The target is the phage XkdN-like protein, or possibly one domain of it: MNMVDRLLKADVVNKLAERPEKKVKMERLSKLFGFDFIITLRAIDPERYADIQKMAVDFTNGSADNIDIYQMQTQTLLAGIADPDLKNKDLLEKFGAVLPGDIIRKLFLAGEIADLTAQITELNGYTTQEKADKAVKN

The starting binder is a nanobody, numbered sequentially rather than by an antibody scheme: QVQLQESGGGLVQAGGSLRLSCAASGNIFRYDAMGWYRQAPGKEREFVAAITSGGSTKYADSVKGRFTISRDNAKNTVYLQMNSLKPEDTAVYYCASFLYGYWGQGTQVTVSS

In silico complex, binder last:
Amino acid sequence: MNMVDRLLKADVVNKLAERPEKKVKMERLSKLFGFDFIITLRAIDPERYADIQKMAVDFTNGSADNIDIYQMQTQTLLAGIADPDLKNKDLLEKFGAVLPGDIIRKLFLAGEIADLTAQITELNGYTTQEKADKAVKN
Amino acid sequence: QVQLQESGGGLVQAGGSLRLSCAASGNIFRYDAMGWYRQAPGKEREFVAAITSGGSTKYADSVKGRFTISRDNAKNTVYLQMNSLKPEDTAVYYCASFLYGYWGQGTQVTVSS
């Protein structure tokens, strides 16, 4: 059976809607709160990720000294954190956050934001390449 | 560790053309938005062009119609085709990553009148 025949028989719509996920334990927050603070990361829908990039590019137009890397990282985290739900209204009220991005800056250190962003980016496009890269170097 | 390496700069007469390349090490940058910036002596670094991973582009008004940004995601390389060059395009050109804020070392473009 060739690849076309296999795709025609497969549950393509539901299987393609499943996106890679990864659980990450936040060490600092776990110690701070006294329980395992675990975040679920999920690959971002391609159209949403394209929108995040376009917005970041649009904001940097004009001044070269102002690449707003933090804003693209914040939007990437909002899109790529499947759990906890950082758009929850009760959570926004508790943190005194006007926008969901405010929670990210209140909850995570800058290094944590960068590390989570890198892991989400890897889920978006490095699932196979990350395995290959690690196998070659190890 | 990811690095950006520009190439293709040089000396060219006004009206001429150059093609700059920016090679990124590692595969993560092909999922990033990438840009070109430039800095002339005594001036602040300014935006030239940017491209998303999906190919959407944006240009500074000063280069629209003369410069074209493109990318080859399989090669992790971004290009800047510069046509109808003017002496005011003389600058060091830098490649940049939007997601991580990395800059290349720059490549010199000099346009003689």
């Amino acid at each position: 059976m060739n690849m076309v025949d296999r795709l025609l028989k497969a549950d393509v719509v539901n299987k393609l809607a499943e996106r890679p996920e990864k659980k990450v334990k936040m060490e600092r927050l776990s110690k701070l709160f006294g329980f395992d603070f675990i975040i679920t990361l999920r690959a971002i829908d391609p159209e949403r990720y394209a929108d995040i990039q376009k917005m970041a590019v649009d904001f940097t137009n004009g001044s070269a000294d102002n690449i707003d890397i933090y804003q693209m990282q914040t939007q990437t985290l909002l899109a790529g954190i499947a759990d906890p739900d950082l758009k929850n209204k009760d959570l926004l009220e508790k943190f005194g956050a006007v926008l969901p991005g405010d929670i990210i800056r209140k909850l995570f250190l800058a290094g944590e934001i960068a590390d989570l962003t890198a892991q989400i980016t890897e889920l978006n496009g490095y699932t196979t390449q990350e395995k290959a890269d690690k196998a070659v170097k190890n | 560790q990811v690095q950006l390496q520009e190439s293709g700069g040089g000396l060219v007469q006004a009206g001429g053309s150059l093609r700059l390349s920016c090679a990124a090490s590692g595969n993560i940058f092909r999922y990033d938005a990438m840009g070109w910036y430039r800095q002339a002596p005594g001036k602040e670094r300014e935006f030239v062009a940017a491209i998303t991973s999906g190919g959407s582009t944006k240009y500074a008004d000063s280069v629209k119609g003369r410069f074209t940004i493109s990318r080859d995601n399989a090669k992790n390389t971004v290009y800047l085709q510069m046509n109808s060059l003017k002496p005011e395009d003389t600058a060091v050109y830098y490649c940049a990553s939007f997601l991580y804020g990395y800059w290349g070392q720059g490549t010199q473009v000099t346009v003689s009148s």

None of these binders has been made or assayed, so all structures and effects on binding are computed predictions.

The first variant combines Ser53→Thr, Tyr100→Phe and Gly101→Arg. The binder's Ser53, in CDR2, hydrogen-bonds to target Gln53, while in CDR3 Tyr100 rests on target Ala118 and Gly101 grazes target Ile69. Relative to the starting baseline, these mutations are predicted to disfavor complex formation. No reliable pose emerges, so the cause is uncertain, although arginine may need room that glycine does not.

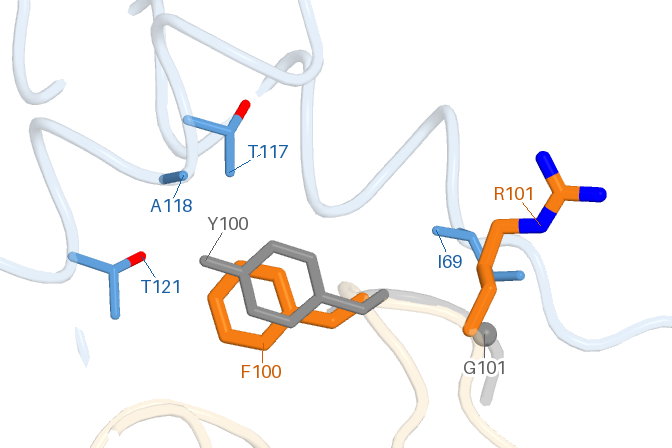
Tyr100→Phe and Gly101→Arg are overlaid on the baseline pose near target Ile69, Ala118 and Thr121, with old side chains gray, new ones orange and target residues blue. Dashes in these pictures mark polar contacts in a single prediction; the text counts only contacts that most of the models share.

Asp32→Leu and Phe98→Tyr alter a CDR1 residue that only brushes target Gln53 and Met72, and a CDR3 ring lying against target Ala56, Val57 and Thr60. All told, this variant is expected to bind more weakly. Its placement is unresolved, but burying a new hydroxyl against a largely nonpolar patch could be costly.

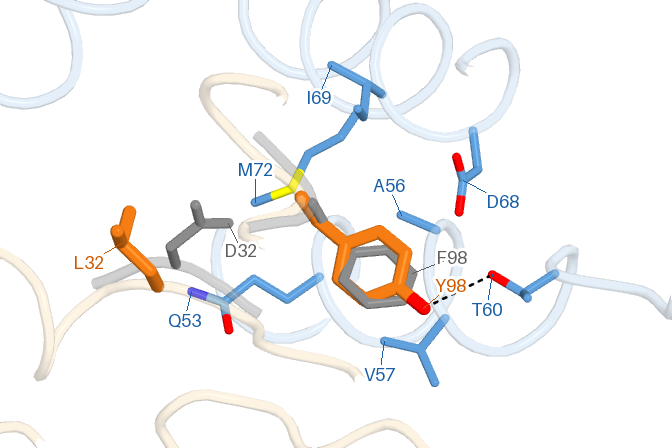
Phe98→Tyr and Asp32→Leu are shown with target Gln53, Ala56, Val57, Thr60 and Met72.

Tyr59→Gly removes a CDR2 side chain with no lasting target contact, and Tyr100→Leu replaces the ring on target Ala118. The computed verdict is a gain, and the pair enters the baseline. The binder's Leu100 touches both Ala118 and Thr121 on a target helix, while its neighbor Leu99 exchanges target Thr117 for Tyr49 and Ile52. A nonaromatic side chain may let the loop settle more closely, although the effect of Gly59 cannot be separated.

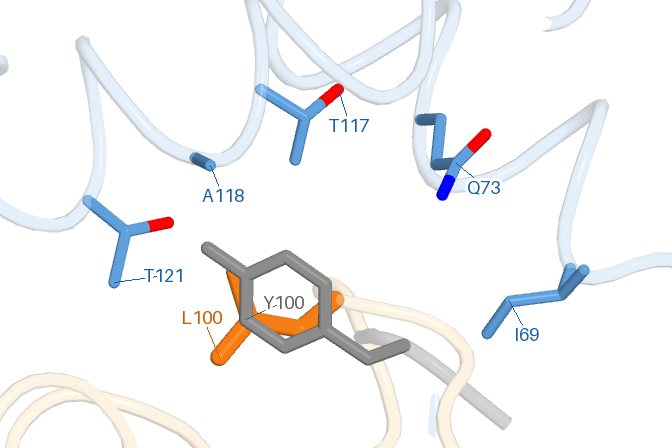
Tyr100→Leu is shown with target Thr117, Ala118 and Thr121.

The next variant carries Ala33→Asp, Thr52→Asp and Phe98→Leu. The binder's Ala33 and Thr52 both lie against target Gln53, and Phe98 covers the patch around target Val57. Predicted binding deteriorates sharply from the baseline, and no dependable complex forms. Carboxylates are costly to strip of water, which may matter here, as may the loss of the ring.

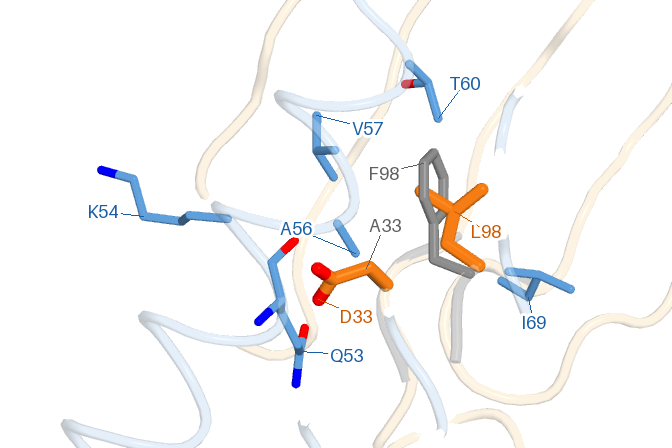
Phe98→Leu and Ala33→Asp are overlaid on the baseline pose near target Gln53, Ala56, Val57 and Thr60.

Ile28→Asp and Tyr31→Thr both fall in CDR1. Ile28 leans on target Ala118 and Thr121, while Tyr31 hydrogen-bonds to target Tyr49 and Gln53 through its backbone and reaches the backbone of target Gly125. The pair counts as a heavy loser for predicted binding. The pose is undetermined, but threonine probably lacks the reach of tyrosine, and aspartate would bring negative charge near target Glu122.

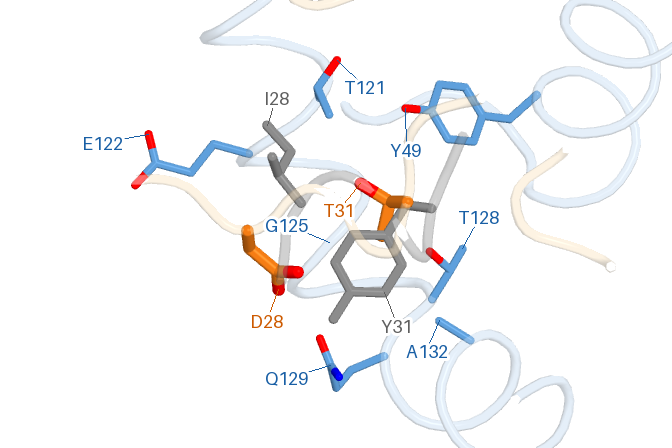
Tyr31→Thr and Ile28→Asp are shown with target Tyr49, Thr121, Glu122 and Gly125.

Tyr31→Phe deletes the hydroxyl directed at target Gly125, and Leu99→Val shortens a side chain nestled among target Tyr49, Ile52 and Met72. In terms of predicted binding, this variant is inferior to the baseline. Both positions keep their own backbone hydrogen bonds, but Phe31 loses the bond to Gly125, Val99 loses the leucine's packing, and binder Thr52 leaves target Gln53. The missing side-chain contacts plausibly explain the decline.

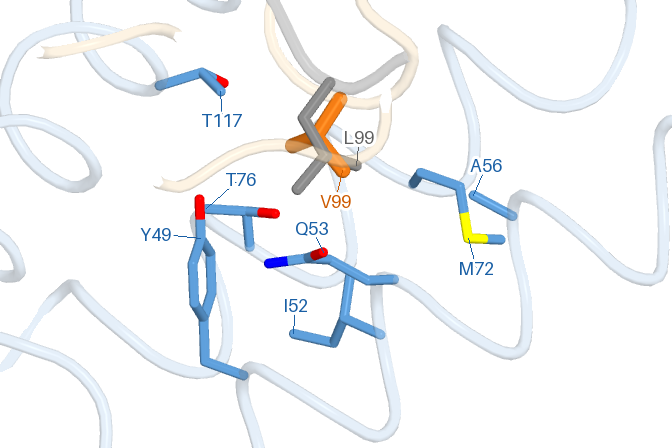
Leu99→Val is shown with target Tyr49, Ile52 and Met72.

Phe98→Tyr returns with Leu100→Asp, changing the CDR3 residues that rest around target Val57 and on target Ala118 and Thr121, respectively. Against the baseline, the pair seems to strongly disfavor the modelled complex. No credible pose results. Both mutations add polarity where nonpolar side chains sat, and aspartate may also be repelled by target Glu122.

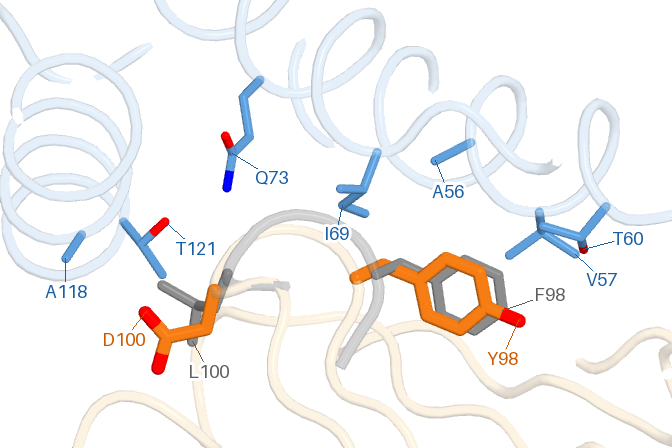
Phe98→Tyr and Leu100→Asp are overlaid on the baseline pose near target Val57, Thr60, Ala118 and Thr121.

Ala50→Met, Lys58→Leu and Leu100→Arg come next. In CDR2, Ala50 touches target Val57, and Lys58 contacts target Val57 and Asn61 and forms a salt bridge with target Asp58. Leu100 still lies on target Ala118 and Thr121. Overall, the variant is predicted to bind more strongly, and it becomes the baseline.

The binder shifts on the target. Met50 reaches target Ile67 and Met72, Leu58 meets target Thr60, Gly62, Ala64 and Ile67, and Arg100 retains target Ala118. The binder's Tyr31 now sits against target Pro46, Tyr49 and Asn124. Broader hydrophobic packing may outweigh the lost salt bridge, but no single mutation can be credited.

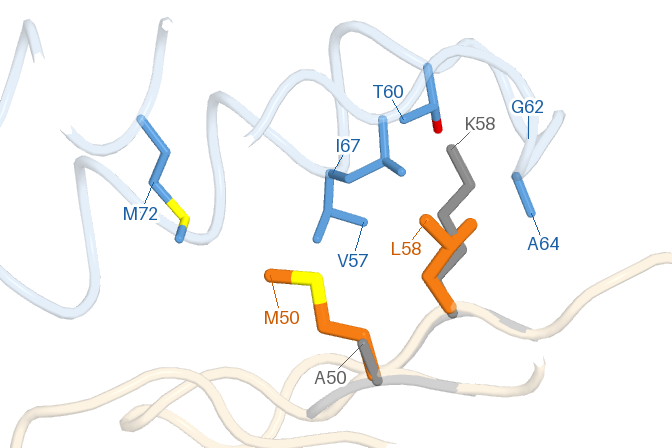
Lys58→Leu and Ala50→Met are shown near target Val57, Thr60, Ala64, Ile67 and Met72, with the old binder overlaid on the new pose.

Tyr31→Ser removes the ring from that site, and Leu99→Phe enlarges a residue surrounded by target Tyr49, Met72, Gln73, Thr76, Thr117 and Thr121. The computed verdict is a large loss. The binder cannot be placed with confidence, perhaps because serine leaves a gap while phenylalanine crowds an enclosed space.

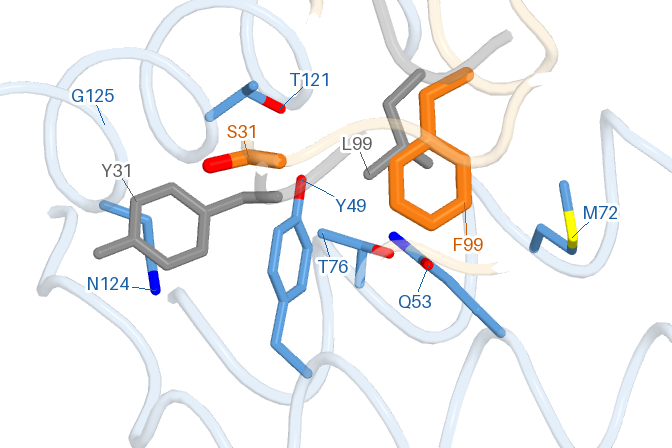
Leu99→Phe and Tyr31→Ser are shown with target Tyr49, Met72, Thr76, Thr121 and Asn124.

Another variant joins Asn27→Ser, Tyr31→His and Phe98→Ser. The binder's Asn27 touches target Gly125, Tyr31 lies by target Pro46 and Tyr49, and Phe98 now rests on target Ile69, with a backbone hydrogen bond to target Gln73. Modelled binding falls far below the baseline. No trustworthy pose is found, though exchanging large aromatics for smaller, polar residues probably sacrifices buried surface.

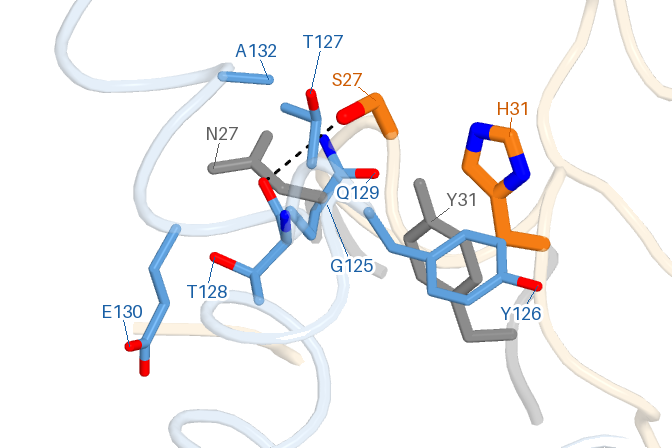
Tyr31→His and Asn27→Ser are shown with target Gly125, Tyr126, Thr127 and Gln129.

Ala33→Ser modifies a small residue against target Gln53 and Met72, and Met50→Trp replaces the flexible chain on target Ile67 and Met72. For predicted binding, this pair is a loser by a wide margin. The complex is left undefined. A rigid indole may not fit where methionine can bend, and the serine hydroxyl may lack a partner.

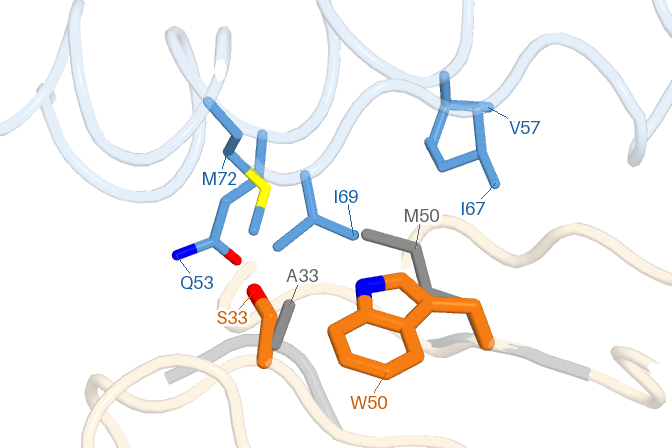
Met50→Trp and Ala33→Ser are overlaid on the baseline pose near target Gln53, Ile67 and Met72.

Phe98→Trp and Leu99→Val enlarge the CDR3 ring on target Ile69 and shorten the leucine between target Met72 and Thr117. As a binder, this variant is expected to be far inferior to the baseline. It yields no reliable structure, suggesting that extra bulk at one position does not replace reach at the next.

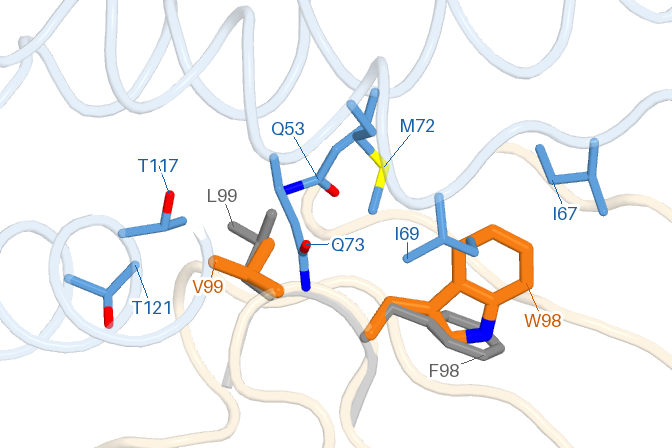
Leu99→Val and Phe98→Trp are overlaid on the baseline pose near target Ile69, Met72, Thr117 and Thr121.

Ile28→Val trims the CDR1 residue on target Thr121 and Glu122, while Ser56→Trp enlarges a CDR2 residue that scarcely reaches target Lys54. Relative to the baseline, the pair is predicted to favor complex formation, and both mutations are kept. Val28 preserves its contacts, and Trp56 lies against target Lys54, whose long aliphatic stem suits an aromatic face. Framework Phe47 also gains target Ile67, although binder Leu99 loses target Gln73 and Thr121. The added packing is a plausible source of the gain.

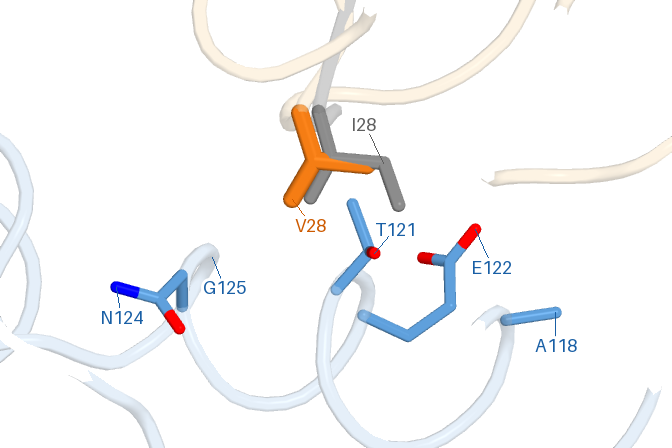
Ile28→Val is shown with target Ala118, Thr121 and Glu122.

Tyr31→Leu and Leu58→Trp change the ring beside target Pro46, Tyr49 and Asn124 and the leucine spanning target Thr60, Gly62, Ala64 and Ile67. Taken together, they give much weaker predicted binding. The pose moves, with Leu31 adding target Thr121 and Tyr126, and Trp58 meeting target Val57, Phe59 and Ala64. Meanwhile, binder Asn27 loses its hydrogen bond to target Gly125, Val28 leaves target Glu122, and Phe47 leaves target Ala64. The local gains may come at the expense of the wider fit.

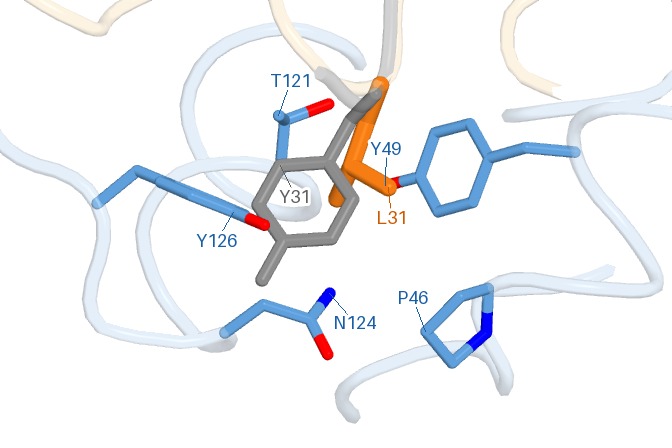
Tyr31→Leu is shown near target Pro46, Tyr49, Thr121, Asn124 and Tyr126, with the old binder overlaid on the new pose.

Thr52→Ile and Gly54→Asn in CDR2 accompany Leu99→Phe. The old residues respectively touch target Gln53, graze target Ala50, and fit among target Tyr49, Met72, Thr76 and Thr117. The predicted result is a severe loss. No pose is dependable, but this second setback involving Phe99 is consistent with limited room there.

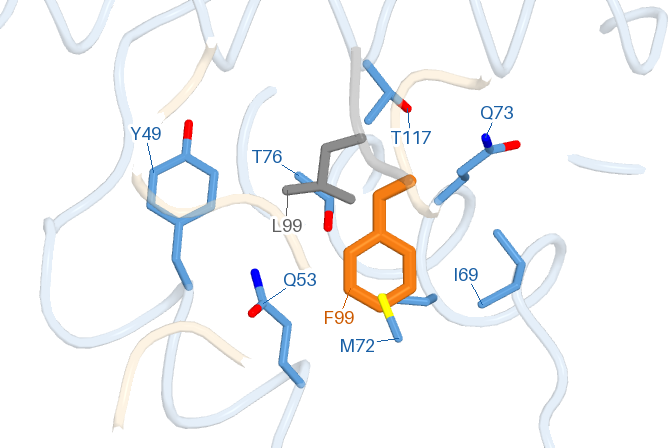
Leu99→Phe is overlaid on the baseline pose near target Tyr49, Met72, Thr76 and Thr117.

Val28→Ala further shortens the residue on target Thr121 and Glu122, and Met34→Phe changes a CDR1 residue without a persistent target contact. Computed binding improves, and this variant becomes the baseline. Ala28 keeps the same partners, while Phe34 stays out of contact. Binder Tyr31 gains a hydrogen bond to target Thr127 and Phe98 gains target Met72, but Asn27 trades its hydrogen bond to target Gly125 for packing, and Phe47 and Leu58 lose target Ile67. These mixed changes give no clear explanation, although CDR1 may be seated better.

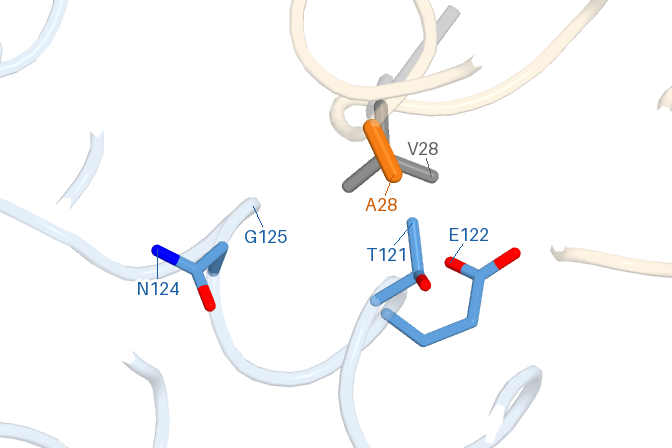
Val28→Ala is shown with target Thr121, Glu122, Asn124 and Gly125.

Gly54→Thr and Tyr102→Arg alter CDR2 and CDR3 residues that only skim target Ala50 and Glu122, respectively. The pair comes out a loser for predicted binding. Thr54 packs against target Ala50, but Arg102 finds no steady partner. Despite some added packing elsewhere, binder Ser53 loses its hydrogen bond to the backbone of target Ala50, and Arg30 loses its salt bridge with target Asp133. These polar losses may be what tips the balance.

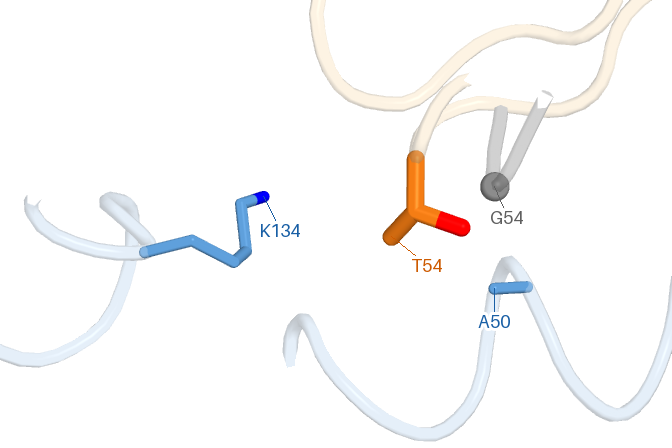
Gly54→Thr is shown with target Ala50 and Lys134.

Asn27→Ser and Ser53→Leu replace the CDR1 residue on target Gly125 and the CDR2 serine that hydrogen-bonds to target Ala50 and Gln53. For binding, the variant is predicted to be far inferior to the baseline. Ser27 gains a hydrogen bond to Gly125, and Leu53 packs on target Tyr49, Ala50 and Gln53 but cannot supply the serine's side-chain hydrogen bonds. Binder Arg30 also loses target Asp133 and Val136, and Tyr31 loses its bond to target Thr127. Nonpolar contact seems a poor substitute for this network.

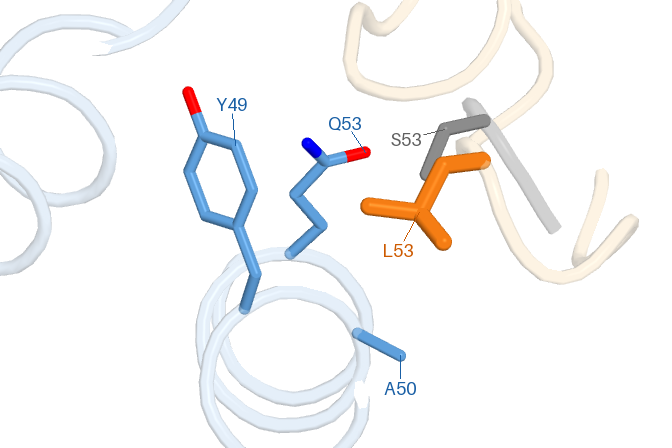
Ser53→Leu is shown with target Tyr49, Ala50 and Gln53.

The best design is therefore the Val28→Ala and Met34→Phe variant, which also retains Met50, Trp56, Leu58, Gly59 and Arg100. Its interface is modelled with confidence, and its predicted binding is far better than at the start.

Its sequence is: QVQLQESGGGLVQAGGSLRLSCAASGNAFRYDAFGWYRQAPGKEREFVAMITSGGWTLGADSVKGRFTISRDNAKNTVYLQMNSLKPEDTAVYYCASFLRGYWGQGTQVTVSS

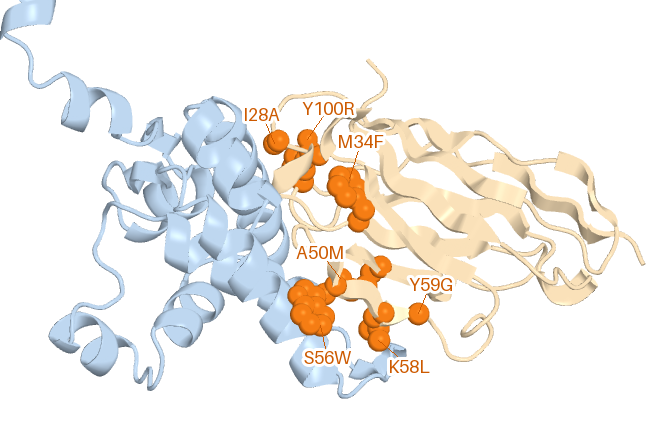
The final complex is shown with the target pale blue, the binder pale orange and side chains that differ from the start as orange spheres.

For this target, the predictions favor a hydrophobic center made of the binder's Phe98, on target Ile69 and Met72, and Leu99, among target Tyr49, Met72, Thr117 and Thr121. Tyr31 supplies both a ring against target Pro46 and Tyr49 and hydrogen bonds to target Asn124 and Thr127. Every variant replacing one of these three fares worse, although always alongside other mutations.

Around this center, the models favor flexible or branched nonpolar chains at binder positions 50 and 58, an aromatic at 56 against target Lys54, and small residues at 28 and 33. Ser53 provides a compact hydroxyl for target Ala50 and Gln53, while Arg30 and Arg100 pair with target Asp133 and Glu122. The predictions discourage aspartate at binder positions 28, 33, 52 and 100, tryptophan at 50 or 58, resizing the residues at 98 and 99, and added bulk at 53 or 54.